The target was a bacterial YHS domain-containing protein: MKGDENDPDEFSVVENKKIYFCCGSCVSKFDENQAYYIKAIPELQKKFTDAELKKIGVDKVELLEQRFCPIYPERIINPNSKTIEYKGKTIYLWSSSAARRWARDADRYYEEAVNAGILK

The starting design was a 93-residue minibinder: QRRIIREARRLFEEQMYERMRRIFQENNIPFPNEKDEQGEDEISFSLFIYSQYRELFSNYAEKYASQFSPEQIIERFFRQLEIIFRRRRRRRQ

Here is the predicted structure of the unmutated complex.
């Protein structure tokens, strides 16, 4: 599925706005973390009024320092994402699949993620 | 070094769309079309994900501005990003 087409069956509704996604796993993560993602993405946040943002709870969100999954770098992680401890740091990972891949070669994934600025 | 960071950010804005499009397409990740916005009550979430790389790049440029030219910073950033995205694919091998 190229980026020109959303799946019309993959959407979430927030304050009477439909938000379309390209896959169902994205809808699931978004629905579990609506306030977080709306806070994390200013262009999305701008689609809502201040009253709507407060109703959703966006004002109570504290963003994580990590933005992207180091295994699936197109995915924005959230506070409910899988975590793993590595050299005293908490690493957020998109899924159980990401956690299994990380565990098989953690030093290499960590080095590459730091080199790209995804991790510190 | 502020001049280097400012120029790197400017060049990044010029190249971001096409470079990210190529990376996503080469790795079979749907890439948002900036013209796919549907209206105020219908929103494509994917349109906004790639723009978050702007913040990532800005931090990268600050880290390397003392070492490299704006052009070098951009090329190095995308090269590192390509490594991570390609590793994403190698699960099948």
């Amino acid at each position: 599925m190229k980026g020109d087409e959303n799946d019309p069956d993959e959407f979430s509704v927030v304050e009477n706005k439909k938000i379309y996604f390209c896959c169902g796993s994205c809808v699931s993560k978004f629905d579990e973390n609506q306030a977080y993602y709306i806070k994390a993405i200013p262009e999305l946040q701008k689609k809502f009024t201040d009253a709507e943002l407060k109703k959703i709870g966006v004002d109570k969100v504290e963003l994580l320092e990590q933005r992207f999954c180091p295994i699936y770098p197109e995915r924005i992680i959230n506070p409910n994402s899988k975590t793993i401890e590595y050299k005293g740091k908490t690493i957020y990972l998109w899924s159980s699949s990401a956690a299994r891949r990380w565990a098989r070669d953690a030093d290499r994934y960590y080095e590459e993620a730091v080199n790209a600025g995804i991790l510190k | 070094q502020r001049r280097i960071i400012r120029e790197a950010r400017r060049l990044f804005e010029e190249q971001m769309y096409e470079r990210m499009r190529r990376i996503f397409q080469e790795n079979n990740i749907p890439f948002p079309n900036e013209k796919d916005e549907q209206g105020e009550d219908e929103i494509s979430f994917s349109l906004f994900i790639y723009s978050q790389y702007r913040e990532l790049f800005s931090n990268y440029a600050e880290k390397y501005a003392s070492q490299f030219s704006p052009e070098q910073i951009i090329e190095r950033f995308f090269r590192q990003l390509e490594i991570i995205f390609r590793r994403r694919r190698r699960r099948r091998q």

At the site, a short binder strand paired with the target backbone at K18 and Y20. Binder helix 2 ran from a hydrophobic patch around target I19 and L44 toward F68 and I118, while helix 3 lay against target P73 and E112. All structures and outcomes described here were computed, not measured.

The first trial made the substitution F77I in helix 3, where the phenylalanine only grazed target A116. The variant was predicted to underperform the starting design by a wide margin, and it could not be placed reliably on the target. So slight a contact did not explain the loss, though the ring may have supported the binder's own fold.

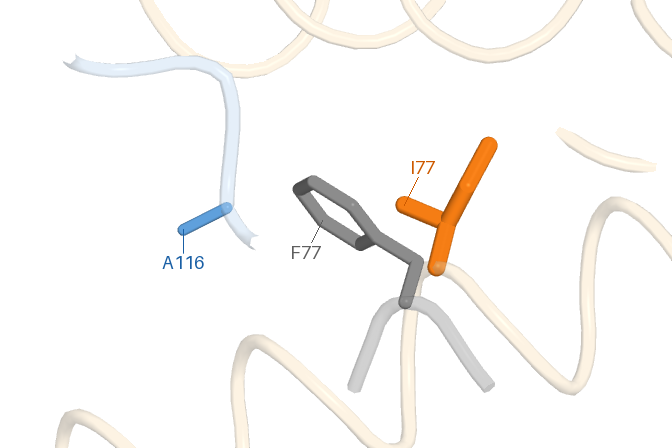
F77I beside target A116, with the old side chain gray, the new one orange and the target blue. Throughout, dashed lines are the polar contacts of just the one model drawn; the text follows the consensus of the predictions, so the two can differ.

R88S, also in helix 3, replaced an arginine that lay against target Y72 and P73 and formed a salt bridge with E74. Binding was expected to be stronger, and the variant became the current lead. Serine kept only the backbone hydrogen bond to target R101. The contacts did not account for the gain, but the bulky arginine may have been costly to accommodate.

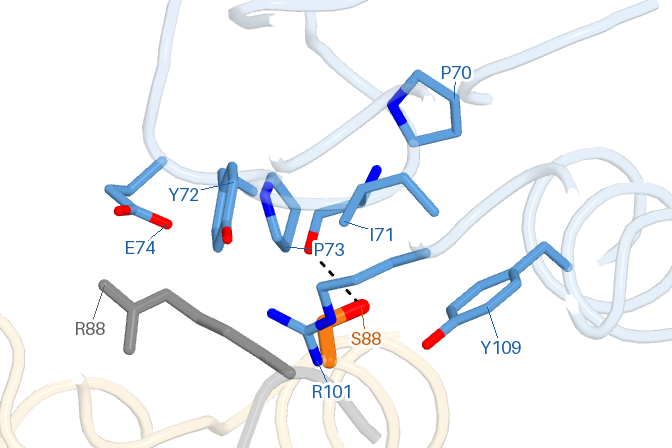
R88S with target Y72, P73, E74 and R101.

L56K changed a helix 2 leucine that touched target F68, G117 and I118. The predicted result was a large decrease in binding. Lysine retained only F68, suggesting that a charge was poorly suited to this nonpolar patch.

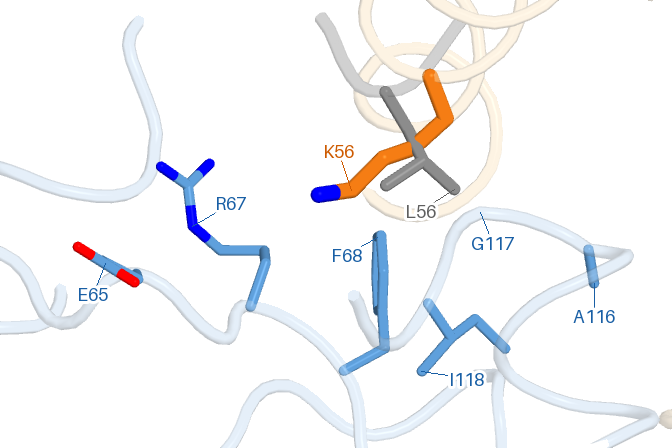
L56K with target F68, G117 and I118.

R90H replaced an arginine in the binder's tail that sat near the similarly charged target R101. Modelled binding paralleled that of the current lead, which stayed in place. Histidine made no lasting contact. Binder R92 gained a salt bridge to target E74 while binder S88 lost its hydrogen bond, changes that may have offset each other.

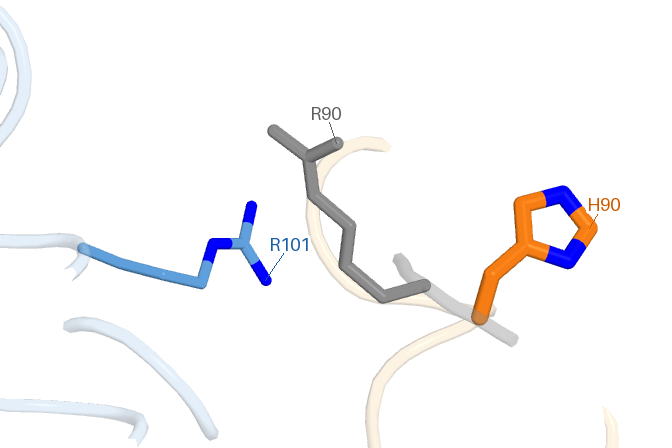
R90H near target R101.

L56Y put an aromatic ring where leucine met target F68, G117 and I118. Binding was expected to be weaker than the current lead's. Tyrosine reached the same residues, so its bulk or polar hydroxyl probably fitted them less well.

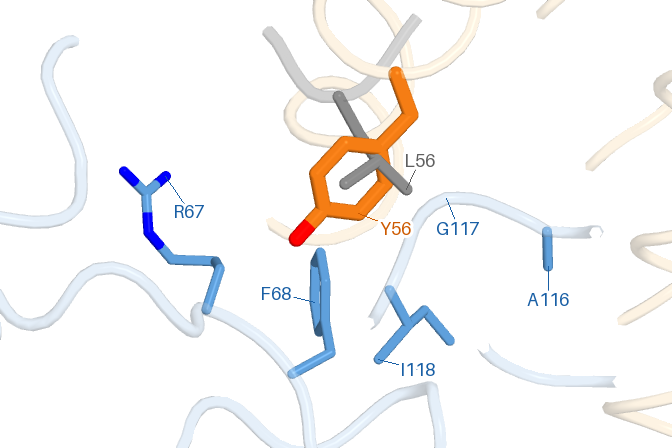
L56Y against target F68, G117 and I118.

I83R altered a helix 3 residue resting on target E112. Essentially no change in binding was predicted, and the substitution was not kept. Arginine also rested on E112 but formed no salt bridge, which may be why the opposite charge brought no benefit.

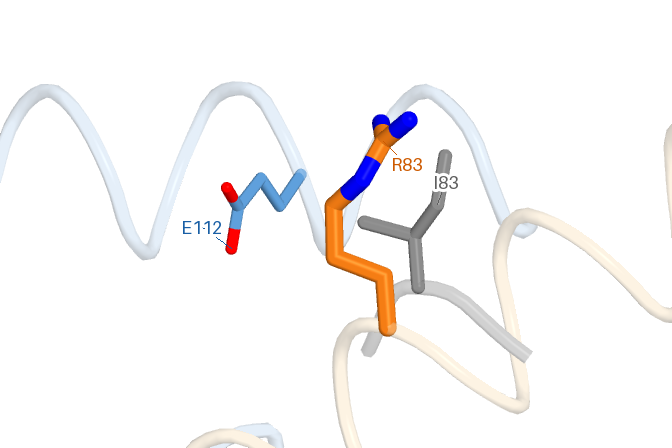
I83R beside target E112.

R92T changed a tail residue with no stable target contact. The variant's predicted binding matched that of the current lead, which was retained. Threonine only brushed target R101 and R104, consistent with a peripheral position.

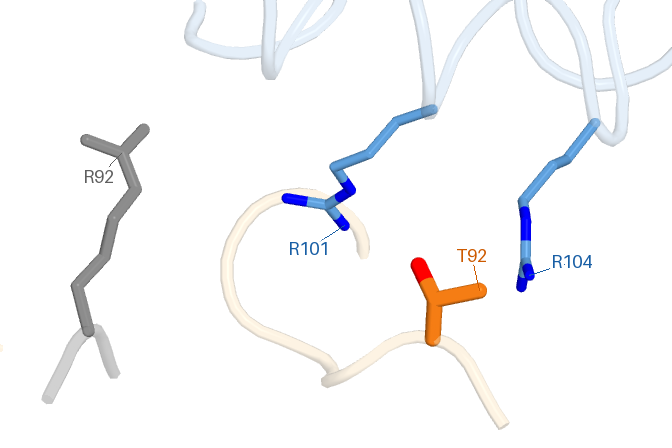
R92T near target R101 and R104, with the old binder overlaid on the new pose.

The next trial combined P30I, L56A and Q80N. Loop residue P30 had touched target D4 and E5, L56 its nonpolar patch, and helix 3 residue Q80 target N115 and A116. Binding was expected to be weaker. I30 only grazed target C22, A56 kept just G117, and N80 hydrogen-bonded to the target N115 backbone but left A116. Reduced packing was a plausible cause, though no single substitution could be blamed.

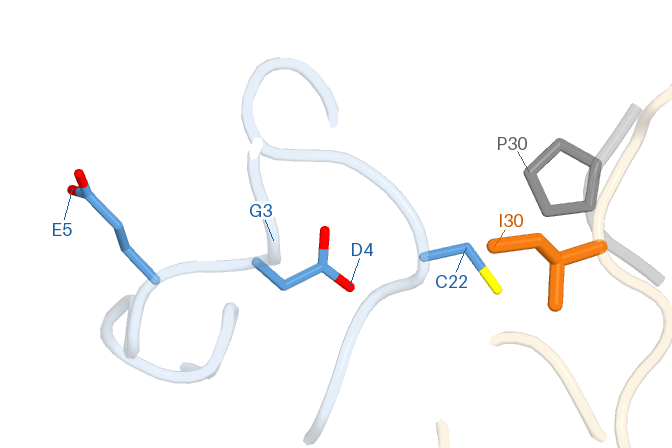
P30I with target G3, D4, E5 and C22.

F48Y added a hydroxyl to a helix 2 ring that contacted target I41, E43 and L44. Predicted binding increased, and this variant, also carrying R88S, became the current lead. Tyrosine kept I41 and E43 and hydrogen-bonded to target K47, which also gained a salt bridge from binder E37. A ring with a polar tip probably suited this border between nonpolar and charged surface.

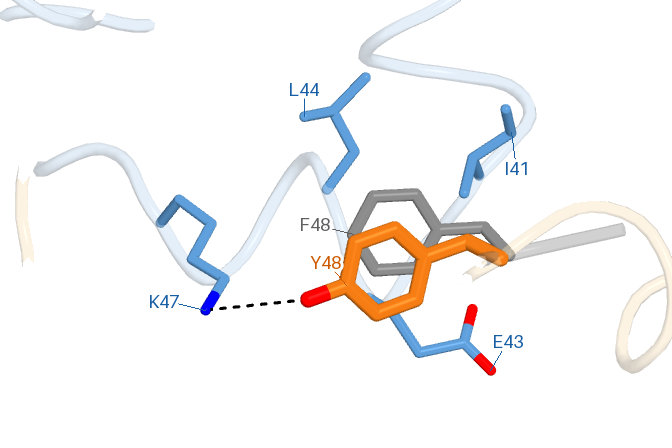
F48Y with target I41, E43, L44 and K47.

I29E, Y53M and Q80N were then tried together. Loop residue I29 had touched target E74, Y53 in helix 2 had contacted target F68 and hydrogen-bonded to the P73 backbone, and Q80 had met target N115 and A116. The variant was predicted to fall far short of the current lead. E29 lost contact and M53 lost the hydrogen bond, although N80 gained one to the target N115 backbone. Repulsion from E74 or the missing hydroxyl could have contributed.

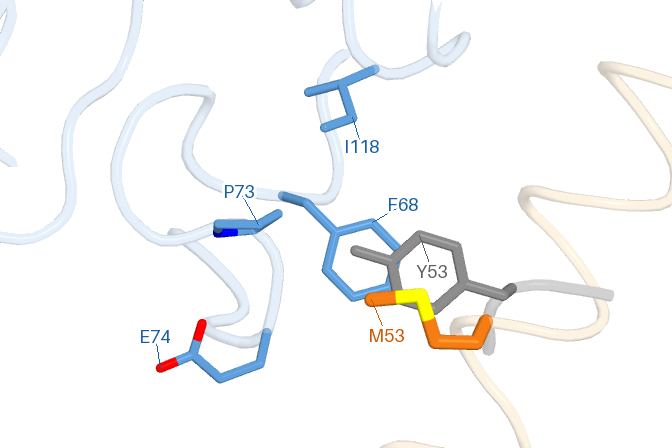
Y53M with target F68, P73, E74 and I118.

Another trial combined F24P, D41N and R54H. F24 in helix 1 had leaned on target E74, loop residue D41 had paired backbones with target K18, and R54 in helix 2 had formed a salt bridge with target E43. Binding was expected to be far weaker. N41 preserved the pairing, but P24 and H54 lost their contacts, and binder Q52 lost its hydrogen bond to E43. Proline may also have disrupted helix 1.

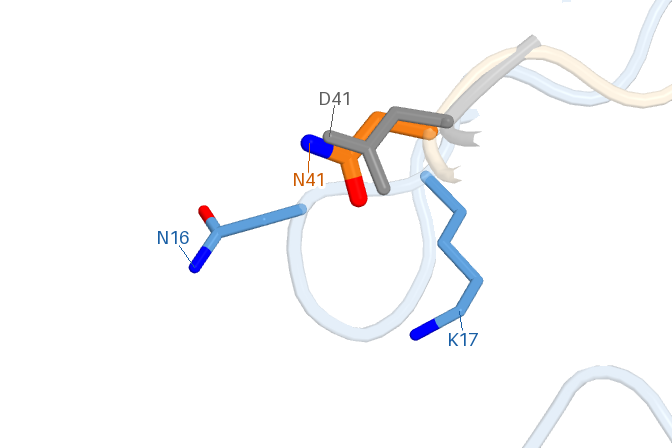
D41N near target N16 and K17.

P32Y replaced a loop proline that had no persistent contact with the target. The prediction was a decrease in binding. Tyrosine reached target D4 and N6 and hydrogen-bonded to N6, so the contacts did not explain the result.

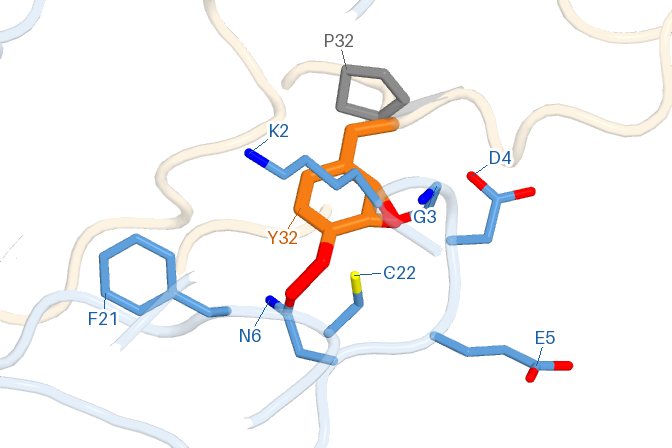
P32Y with target D4, E5 and N6.

D41I changed the residue just before the binder strand, whose backbone bonded to target K18. The variant was predicted to underperform the current lead. That bond disappeared, as did the contact between binder F45 and target I19. Since asparagine had preserved the pairing, the branched isoleucine may have distorted the entry to the strand.

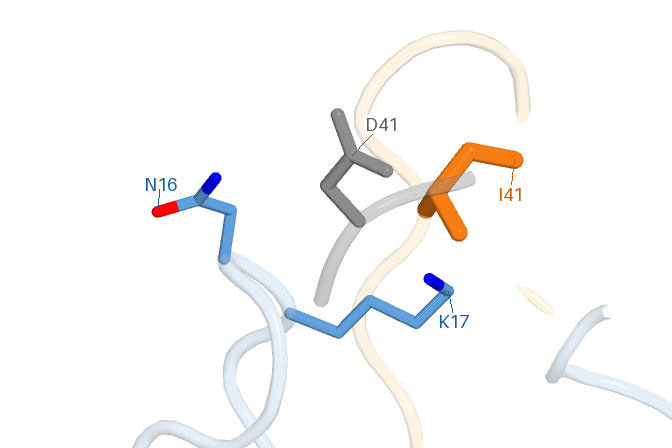
D41I near target N16 and K17.

F24I replaced the helix 1 ring that lay against target E74. Binding was expected to be far weaker than the current lead's. Like proline, isoleucine made no lasting target contact, suggesting that the ring's reach, and perhaps its packing within the binder, mattered.

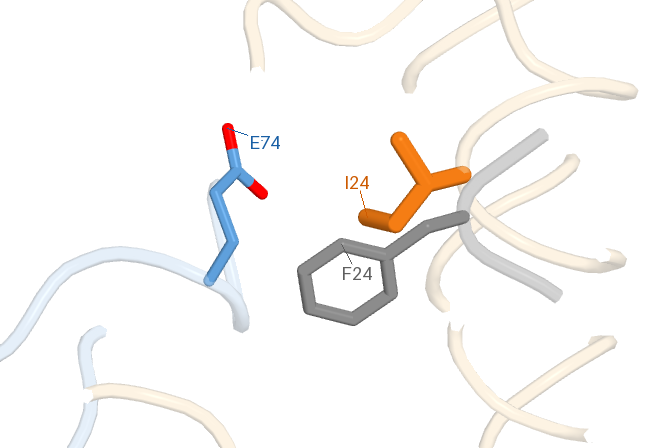
F24I beside target E74.

P32Y, Q38K and L56V came next as a set. Loop residues P32 and Q38 had no stable target contacts, while L56 touched target F68, G117 and I118. Predicted binding increased, and all three entered the current lead. Y32 lay against target E5 and N6 and hydrogen-bonded to the N6 side chain and backbone, K38 stayed free, and V56 kept F68 and G117. Because P32Y alone had scored worse, the gain apparently needed at least one of its companions.

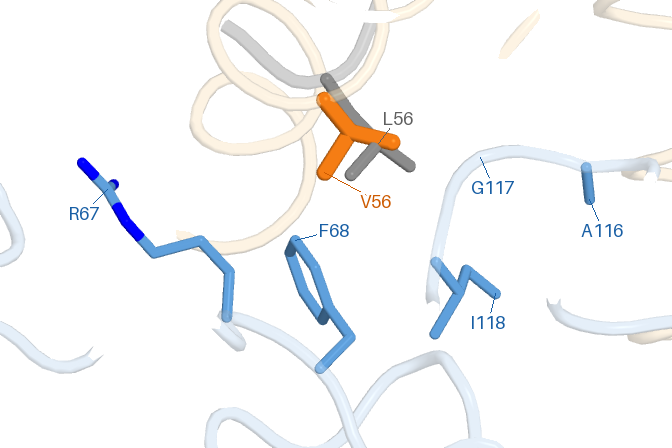
L56V with target F68, G117 and I118.

E37Y replaced a loop glutamate that formed a salt bridge with target K47. Modelled binding paralleled the current lead's, and the substitution was not carried forward. Tyrosine hydrogen-bonded to target N6, a gain perhaps cancelled by losing the salt bridge, binder D41's backbone pairing and some packing by binder I43 and F45.

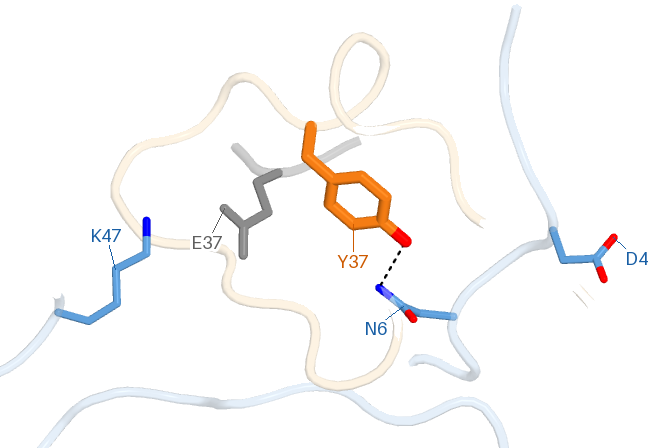
E37Y with target D4, N6 and K47.

P30S, Y48D and Y53I were tried together. P30 had touched target G3 and C22, Y48 target I41 and E43, and Y53 target F68, I118 and the P73 backbone. Binding was expected to be far weaker, and no reliable binding arrangement emerged. Removing both helix 2 rings and placing an acid near E43 were plausible causes, but their effects could not be separated.

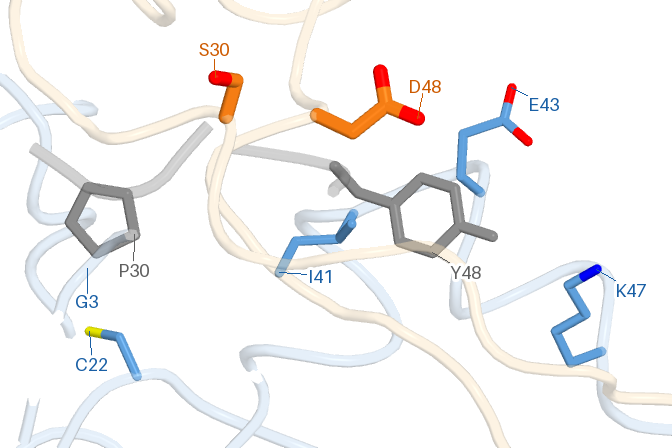
Y48D and P30S with target G3, C22, I41, E43 and K47.

The best design overall carried P32Y, Q38K, F48Y, L56V and R88S, and was predicted to bind far better than the start: QRRIIREARRLFEEQMYERMRRIFQENNIPFYNEKDEKGEDEISFSLYIYSQYREVFSNYAEKYASQFSPEQIIERFFRQLEIIFRRSRRRRQ

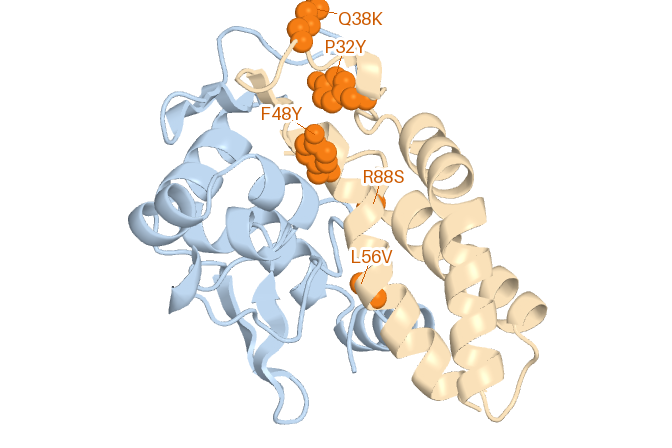
The final complex, with the target pale blue, the binder pale orange and side chains that differ from the start as orange spheres.

The predictions favored a binder that paired its backbone with target K18 and Y20 and covered the neighboring hydrophobic patch with I43 and F45. Binder Q52, I84 and R87 also made broad contact, though none of these five positions was varied. Among the tested binder positions, the preferences were phenylalanine at 24 and 77, tyrosine at 48, a modest aliphatic side chain at 56, and serine over arginine at 88. The hydrogen bond from Y48 to target K47 was absent from the final complex, so it may not explain that preference. Tyrosines at binder 32 and 53 supplied both packing and hydrogen bonds, but support for each came only from combined substitutions.

The predictions argued against lysine or tyrosine at binder 56, isoleucine at 24, 41 or 77, and combinations that stripped the rings from helix 2. Changing the charge at binder 37, 83, 90 or 92 made little difference, and added contacts alone were an unreliable guide to better predicted binding.